Biochemist: The target is a D,D-heptose 1,7-bisphosphate phosphatase from Bacteroidota, possibly just one domain of it, and the binder is a 76-residue minibinder.

Target: MNKAVFFDRDGVINHDPGDYTYLLEEFTINDGIIPSLKKLYDNGFQLFIITNQGGIGKGIYTQQHVEAIHKYLIEKLRESDIELTEIYYCPHHSDVEKCLCRKPGSLLIEKAIARFNIDPKKSFMIGDKSRDVEASENAGIKGIRVELNSNIENIVDQIISDKWQ

Starting design: DRLERDYERILKALKAKRDELSPEVRALVAEFERRLEAYKASRSIEDKQATFLAEDRLERRLKEENPELKREIFRR

Folding the sequences together gives this model.
């Protein structure tokens, strides 16, 4: 079974200014993310993004906006020899409808575990909200809560050296 | 079981739209149904994971062939 790190997108991978990020010119990768992902990738971790994109459900932006950002992110990371395994997103907002895929629901993480033969005991979730930790722990994966837009290199070093927790 | 109810809804919607599905997608629907029925009977972790895998394969193939229909049925 494979080891993995799952990431929230907004506020972890990319800068979260406190508003919706759906345009390419507004999408900025946070400091320390590229070297963090490179270290994890080089140490045999599969890399996932699990993101709530509730602006789709509220009619603020479209799935095409989200997929264009994700295509850009995948290509940008490939420039540093980093291959993301998969990006999952939930298009729903709880103000509009119920669903199983919006965090703290664990559906998208559980689909990744099944599809990619992930070992939950060797895997981690990094997110800036309690819903990220809850979603990952409902799937049997340790959740790590970080501060919004923080540099996560120290946490990644702890994961790689088997010193987290 | 919210997962079971949602998967049964998706399966019913796929069956109602059978004529809009390719032979390849129809085969994936049949596998999804078989795995869901096995999970409903056993409630095992293994059958749950097999059902997630079957649903994921189906969803991905349908998105490639007909993204509008995928959004309509899966609501994502």
């Amino acid at each position: 079974m494979n080891k993995a790190v799952f990431f929230d997108r907004d506020g972890v991978i990319n800068h979260d200014p406190g508003d919706y990020t759906y345009l390419l010119e507004e999408f900025t990768i946070n400091d320390g993310i590229i070297p963090s992902l490179k270290k994890l990738y080089d140490n045999g971790f599969q890399l996932f993004i699990i993101t709530n994109q509730g602006g789709i459900g509220k009619g603020i932006y479209t799935q095409q906006h989200v997929e264009a950002i994700h295509k850009y992110l995948i290509e940008k990371l490939r420039e540093s020899d980093i291959e993301l395994t998969e990006i999952y997103y939930c298009p729903h907002h709880s103000d509009v409808e119920k669903c199983l895929c919006r965090k703290p629901g664990s559906l998208l993480i559980e689909k990744a575990i099944a599809r990619f033969n992930i070992d939950p005991k060797k895997s981690f979730m990094i997110g800036d909200k309690s819903r990220d930790v809850e979603a990952s722990e409902n799937a049997g994966i340790k959740g790590i809560r970080v501060e919004l837009n923080s540099n996560i290199e120290n946490i990644v070093d702890q994961i790689i050296s088997d010193k987290w927790q | 079981d919210r997962l079971e109810r949602d998967y049964e809804r998706i399966l019913k919607a796929l069956k109602a739209k059978r004529d809009e599905l390719s032979p390849e997608v129809r085969a994936l629907v049949a596998e999804f149904e078989r795995r869901l029925e096995a999970y409903k009977a056993s409630r095992s972790i293994e059958d749950k994971q097999a059902t997630f895998l079957a649903e994921d394969r189906l969803e991905r193939r349908l998105k490639e062939e007909n993204p509008e229909l995928k959004r309509e049925i899966f609501r994502r």

Where does the binder sit?

Structural biologist: On a target loop carrying Pro91, His92 and Leu100, and the helical surface from Leu107 to Arg115. The binder's third helix supplies Phe52 for packing, and Glu55, Asp56 and Glu59 for salt bridges to target Lys111. All structures and outcomes here are computed, with none measured at the bench.

Biochemist: What does E59A/R76W do?

Structural biologist: It ranks lower than the start, with no reliable placement on the target. Ala59 cannot keep the salt bridge to Lys111, which may outweigh any relief from removing Arg76, a tail residue that lay on target Pro91 near that same lysine.

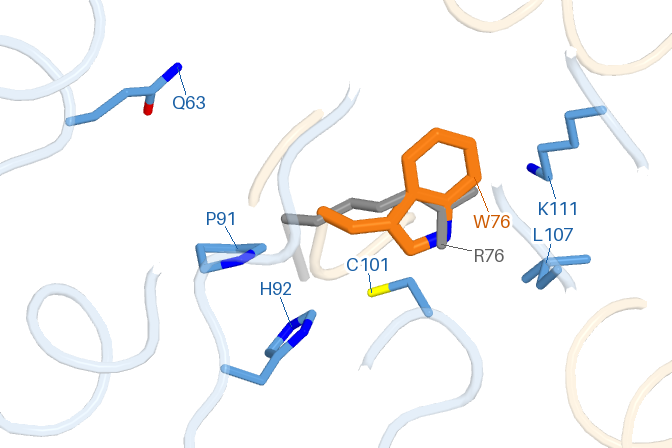
R76W near target Pro91 and Lys111, with the old side chain gray, the new one orange and target residues blue. Here and below, any dashes link polar atoms that lie close in one sampled model; some don't hold up in repeat predictions, and the text doesn't count them.

Biochemist: And R75W/R76E?

Structural biologist: Predicted affinity decreases sharply, and the binding mode becomes uncertain. Binder Arg75 reached target His92 through its backbone, which tryptophan also has, so the old contacts don't readily explain the drop.

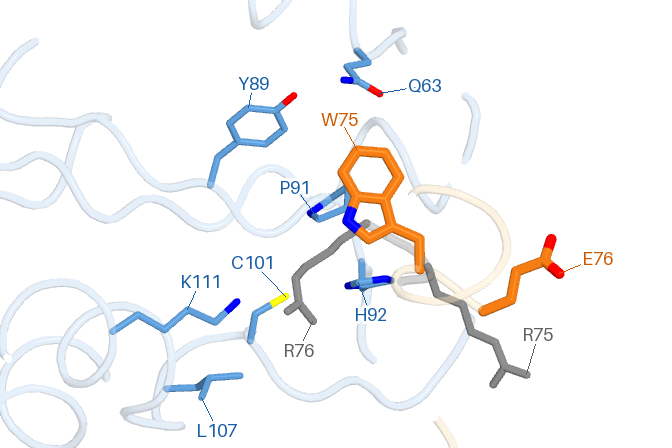
R75W/R76E near target Pro91, His92 and Lys111.

Biochemist: How does L3F/R60Q fare?

Structural biologist: It underperforms badly in silico and has no dependable pose. Leu3, in the first helix, only grazed target Leu100 and Leu107, while Arg60 lay against target Arg115 despite their like charges. Losing that packing or adding bulk at position 3 could be responsible.

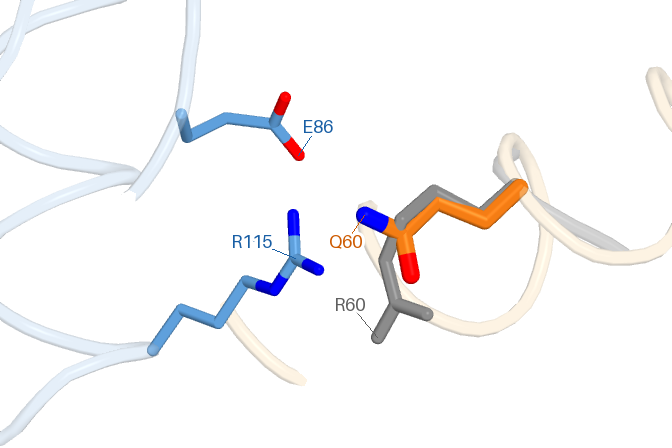
R60Q near target Glu86 and Arg115, with the variant laid onto the earlier pose.

Biochemist: What about F52Y/D56Y?

Structural biologist: That variant ranks far lower, and its position is unresolved. Phe52 rested on target Leu107 and Glu110, and Asp56 bridged Lys111 and Arg115. Tyrosine removes the charge between those basic residues, a plausible cost, though the new hydroxyl at 52 may matter too.

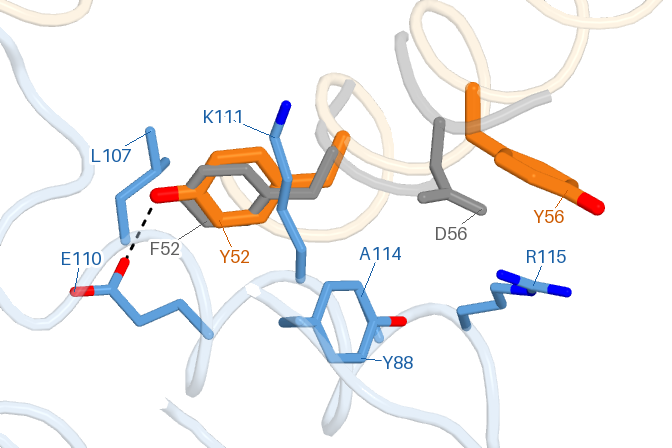
F52Y/D56Y among target Leu107, Glu110, Lys111 and Arg115.

Biochemist: What happens with R34K/R71Y?

Structural biologist: It is predicted to bind much more tightly and becomes the working design. In the fourth helix, Arg71 lay against target Gln63. Tyr71 instead packs against Gly57, Pro91, His92 and Glu97, hydrogen-bonding to Glu97 and, through a backbone bond, to His92. A ring with a hydroxyl seems well suited to this partly polar surface. Position 34 makes no lasting contact either way, so tyrosine is the likelier cause, although it isn't isolated.

The binder also shifts. Its Tyr7, Ile10 and Phe52 gain packing on target Leu107, Leu100 and Ala114, respectively, while Arg2 leaves Cys99 and Leu100, and Arg75 loses its bond to His92.

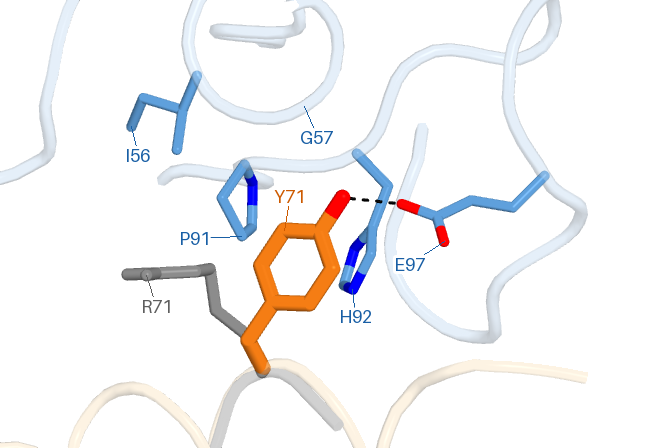
R71Y near target Gly57, Pro91, His92 and Glu97, with the old binder laid onto the new pose.

Biochemist: And E55P/Y71W on that background?

Structural biologist: It is predicted to impair binding severely, leaving no trustworthy pose. Proline removes a salt bridge to Lys111 and probably distorts the third helix. Tryptophan is larger than tyrosine and lacks its hydroxyl, so it may fit poorly beside Glu97.

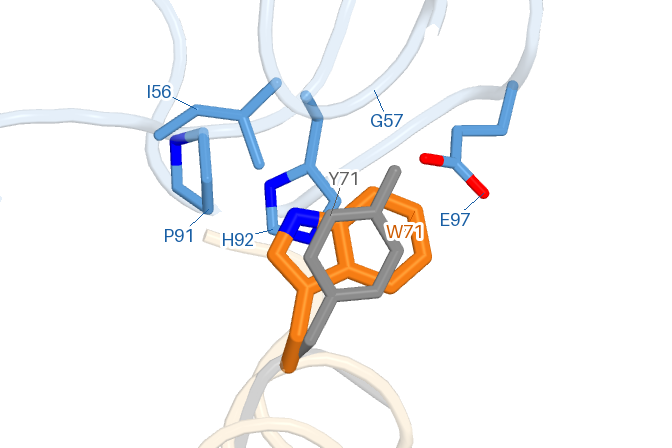
Y71W near target Pro91, His92 and Glu97, with the variant laid onto the earlier pose.

Biochemist: How about Q49E/E55N?

Structural biologist: It ranks far below the working design, with no clear docking. Gln49 only brushed target Ala114, whereas Glu55 paired with Lys111. Neutral asparagine cannot replace that salt bridge, and an acid at 49 apparently doesn't compensate.

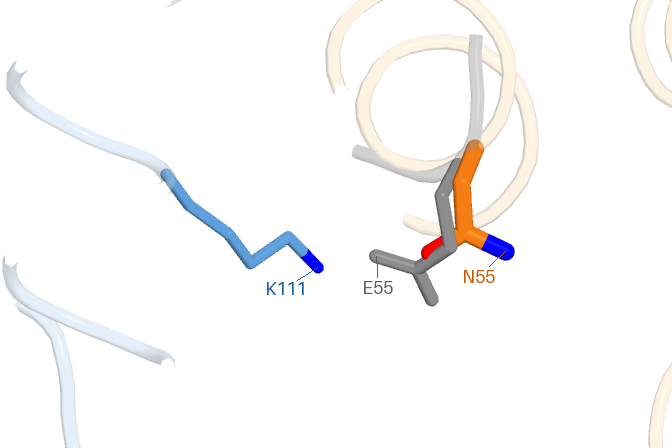
E55N beside target Lys111.

Biochemist: What does F52R do alone?

Structural biologist: Predicted affinity decreases steeply, and no convincing complex emerges. The binder's ring covered target Leu107, Glu110, Lys111 and Ala114. Arginine might pair with Glu110, but the result suggests that this patch prefers a nonpolar cover to another positive charge near Lys111.

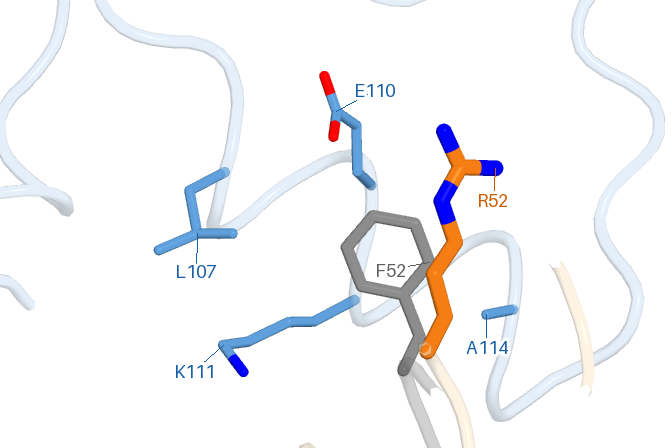
F52R against target Leu107, Glu110, Lys111 and Ala114.

Biochemist: And R75D?

Structural biologist: It is predicted to bind far more weakly, with its placement in doubt. In the working design, Arg75 lies along target Glu97 and forms a salt bridge with it. Aspartate would likely turn that attraction into repulsion.

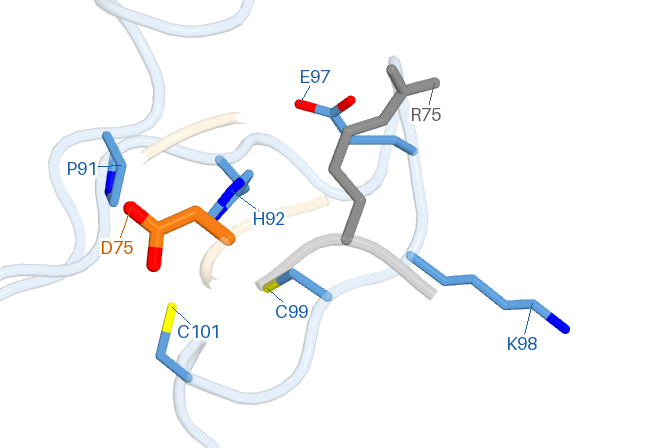
R75D near target His92, Glu97 and Lys98, with the variant laid onto the earlier pose.

Biochemist: What comes of K63L/R75F?

Structural biologist: It underperforms heavily in silico and finds no settled pose. Binder Lys63 paired with target Glu67, as Arg75 did with Glu97. Hydrophobic replacements can make neither salt bridge, though the two losses cannot be weighed separately.

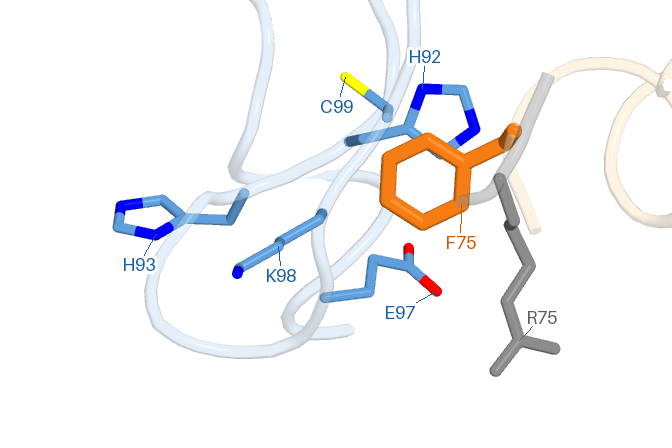
R75F near target His92, Glu97 and Lys98, with the variant laid onto the earlier pose.

Biochemist: And E59R/R75K?

Structural biologist: It ranks much lower. Arg59 puts a positive charge beside target Lys111, where glutamate formed a salt bridge, and that repulsion may drive the accompanying shift in pose. Lys75 makes a backbone hydrogen bond to His92 in place of the pairing with Glu97. Binder Tyr7 and Ile10 lose their packing and Asp56 its hydrogen bond to Tyr88, while Arg2 gains Leu100 and Lys48 gains Glu110.

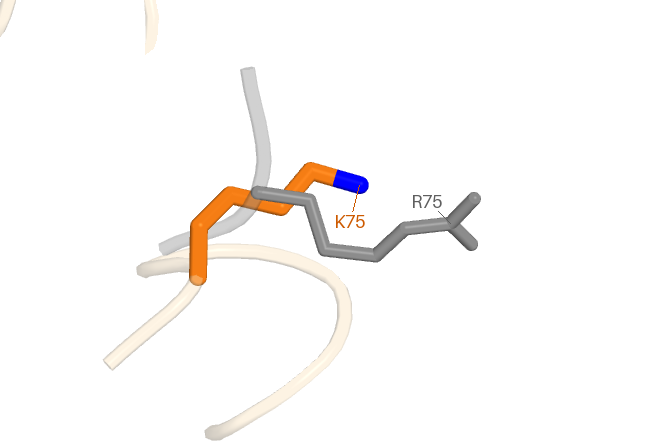
R75K, with the old binder laid onto the new pose and no target residue close enough to draw.

Biochemist: What is the result for R2N/F74L?

Structural biologist: It outperforms the working design in silico and replaces it. Asn2, near the binder's N-terminus, gives up arginine's salt bridge to target Glu110. Leu74, in the fourth helix, keeps phenylalanine's backbone hydrogen bond to Leu100 and its packing on Leu100 and Cys101, but no longer reaches Leu107. Binder Phe52 also loses Ala114. These are all losses, so the contacts don't explain the gain.

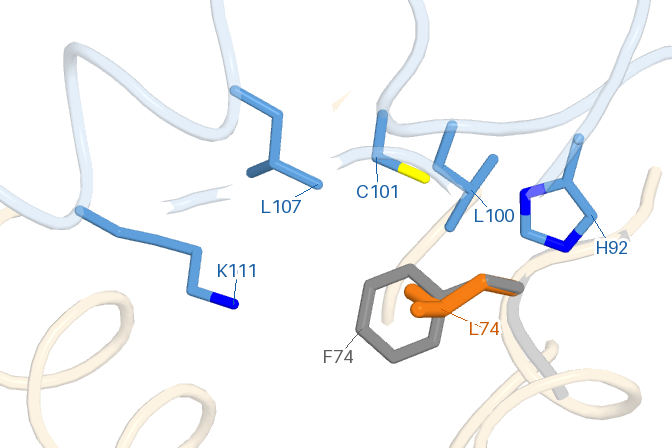
F74L beside target Leu100, Cys101 and Leu107.

Biochemist: What does L3I change?

Structural biologist: Predicted affinity decreases. Leu3 had no consistent contact, Ile3 just skims target Leu107, and binder Phe52 loses its packing on Lys111. Isoleucine's branching near the backbone may suit the first helix less well, but the contacts offer only a weak explanation.

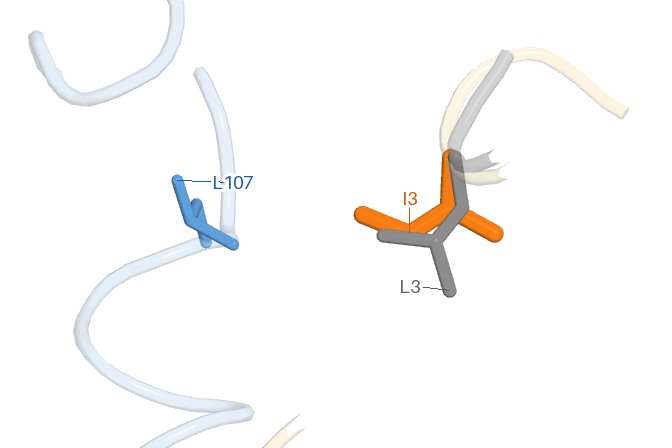
L3I near target Leu107.

Biochemist: And D6E/Y71R?

Structural biologist: It is predicted to bind much more weakly. Glu6 packs on target Leu100 as aspartate did, but Arg71 trades tyrosine's contacts around Pro91, His92 and Glu97 for a hydrogen bond to Gln63. The binder shifts, pulling Ile10 off Leu100 and breaking Leu74's backbone bond to Leu100 and its packing on Cys101. Some starting contacts return, including Arg76 on Pro91. This supports the inference that Tyr71 anchors the pose.

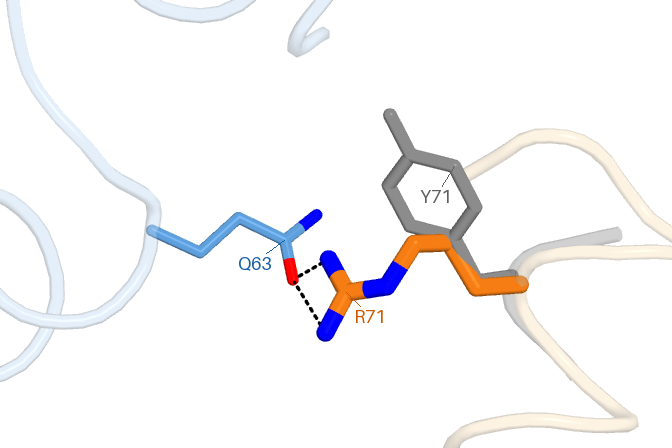
Y71R near target Gln63, with the old binder laid onto the new pose.

Biochemist: What about R75K by itself?

Structural biologist: It ranks about level, so Arg75 stays. Lysine keeps both the packing and the salt bridge with target Glu97, while binder Phe52 picks up Ala114 and Leu74 picks up His92. Either positive residue seems to serve. That points to E59R as the main problem in the earlier pair, although the background differs.

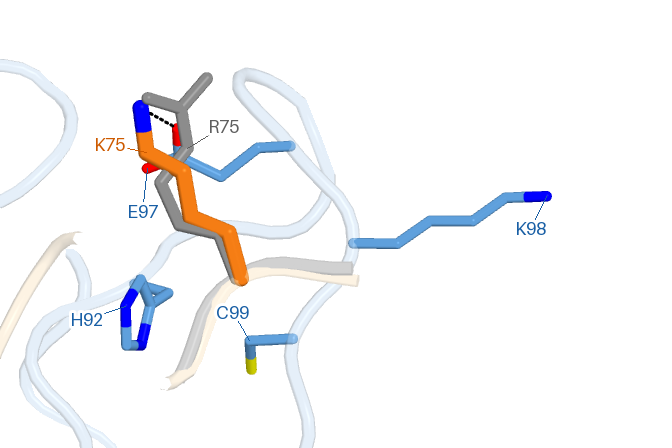
R75K beside target His92 and Glu97.

Biochemist: And F52L?

Structural biologist: It is predicted to improve binding and is carried forward. Phe52 lay on target Leu107, Glu110 and Lys111, whereas Leu52 sits on Glu110 and Ala114. Binder Lys48 also regains its salt bridge to Glu110. A smaller nonpolar side chain may let the third helix settle more comfortably here.

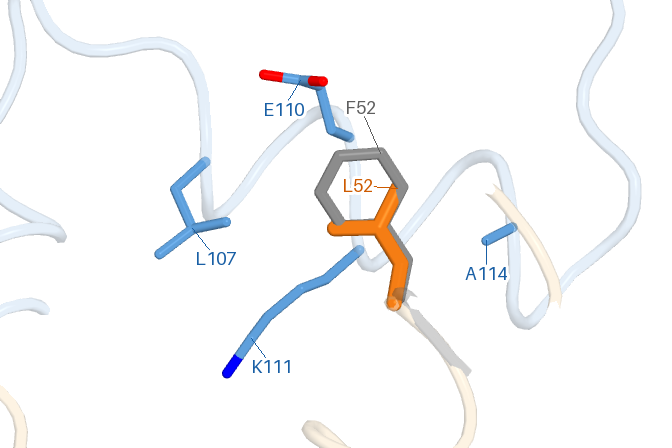
F52L among target Leu107, Glu110, Lys111 and Ala114.

Biochemist: Which design is best overall?

Structural biologist: The one carrying R2N/R34K/F52L/Y71R's reverse, R71Y, and F74L. It ranks far higher than the start and has a confidently predicted interface.

Final design: DNLERDYERILKALKAKRDELSPEVRALVAEFEKRLEAYKASRSIEDKQATLLAEDRLERRLKEENPELKYEILRR

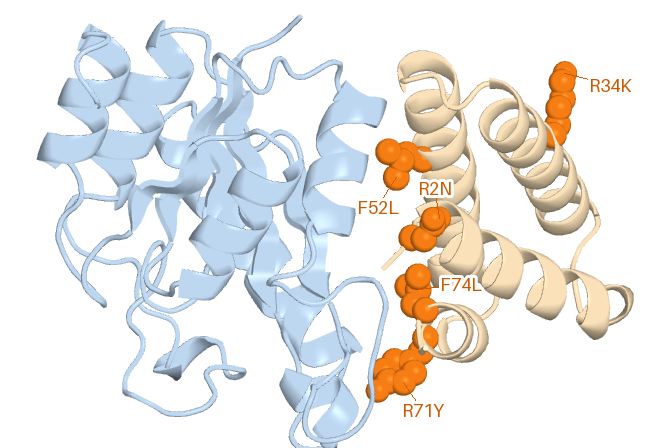
The final complex, with the target pale blue, the binder pale orange and side chains that differ from the start as orange spheres.

Biochemist: So what does this target want from a binder?

Structural biologist: The predictions favor a grip on both its loop and its basic helix. At the loop, they favor tyrosine at binder position 71 against Pro91, His92 and Glu97, and arginine or lysine at 75 facing Glu97. Binder Asp6, Ile10, Leu74 and Arg76 gather around target Leu100, with the last two adding backbone hydrogen bonds to the loop.

At the helix, they favor acids at binder positions 55, 56 and 59 around Lys111, with Asp56 also reaching Arg115, and a moderately sized nonpolar residue such as leucine at 52. Binder Lys48 and Lys63 add salt bridges to Glu110 and Glu67.

The clearest things to avoid are arginine at 52 and aspartate at 75, with isoleucine at 3 a lesser cost. The predictions also disfavor neutralizing or reversing the acids facing Lys111 and replacing Tyr71, though that evidence comes from paired mutations.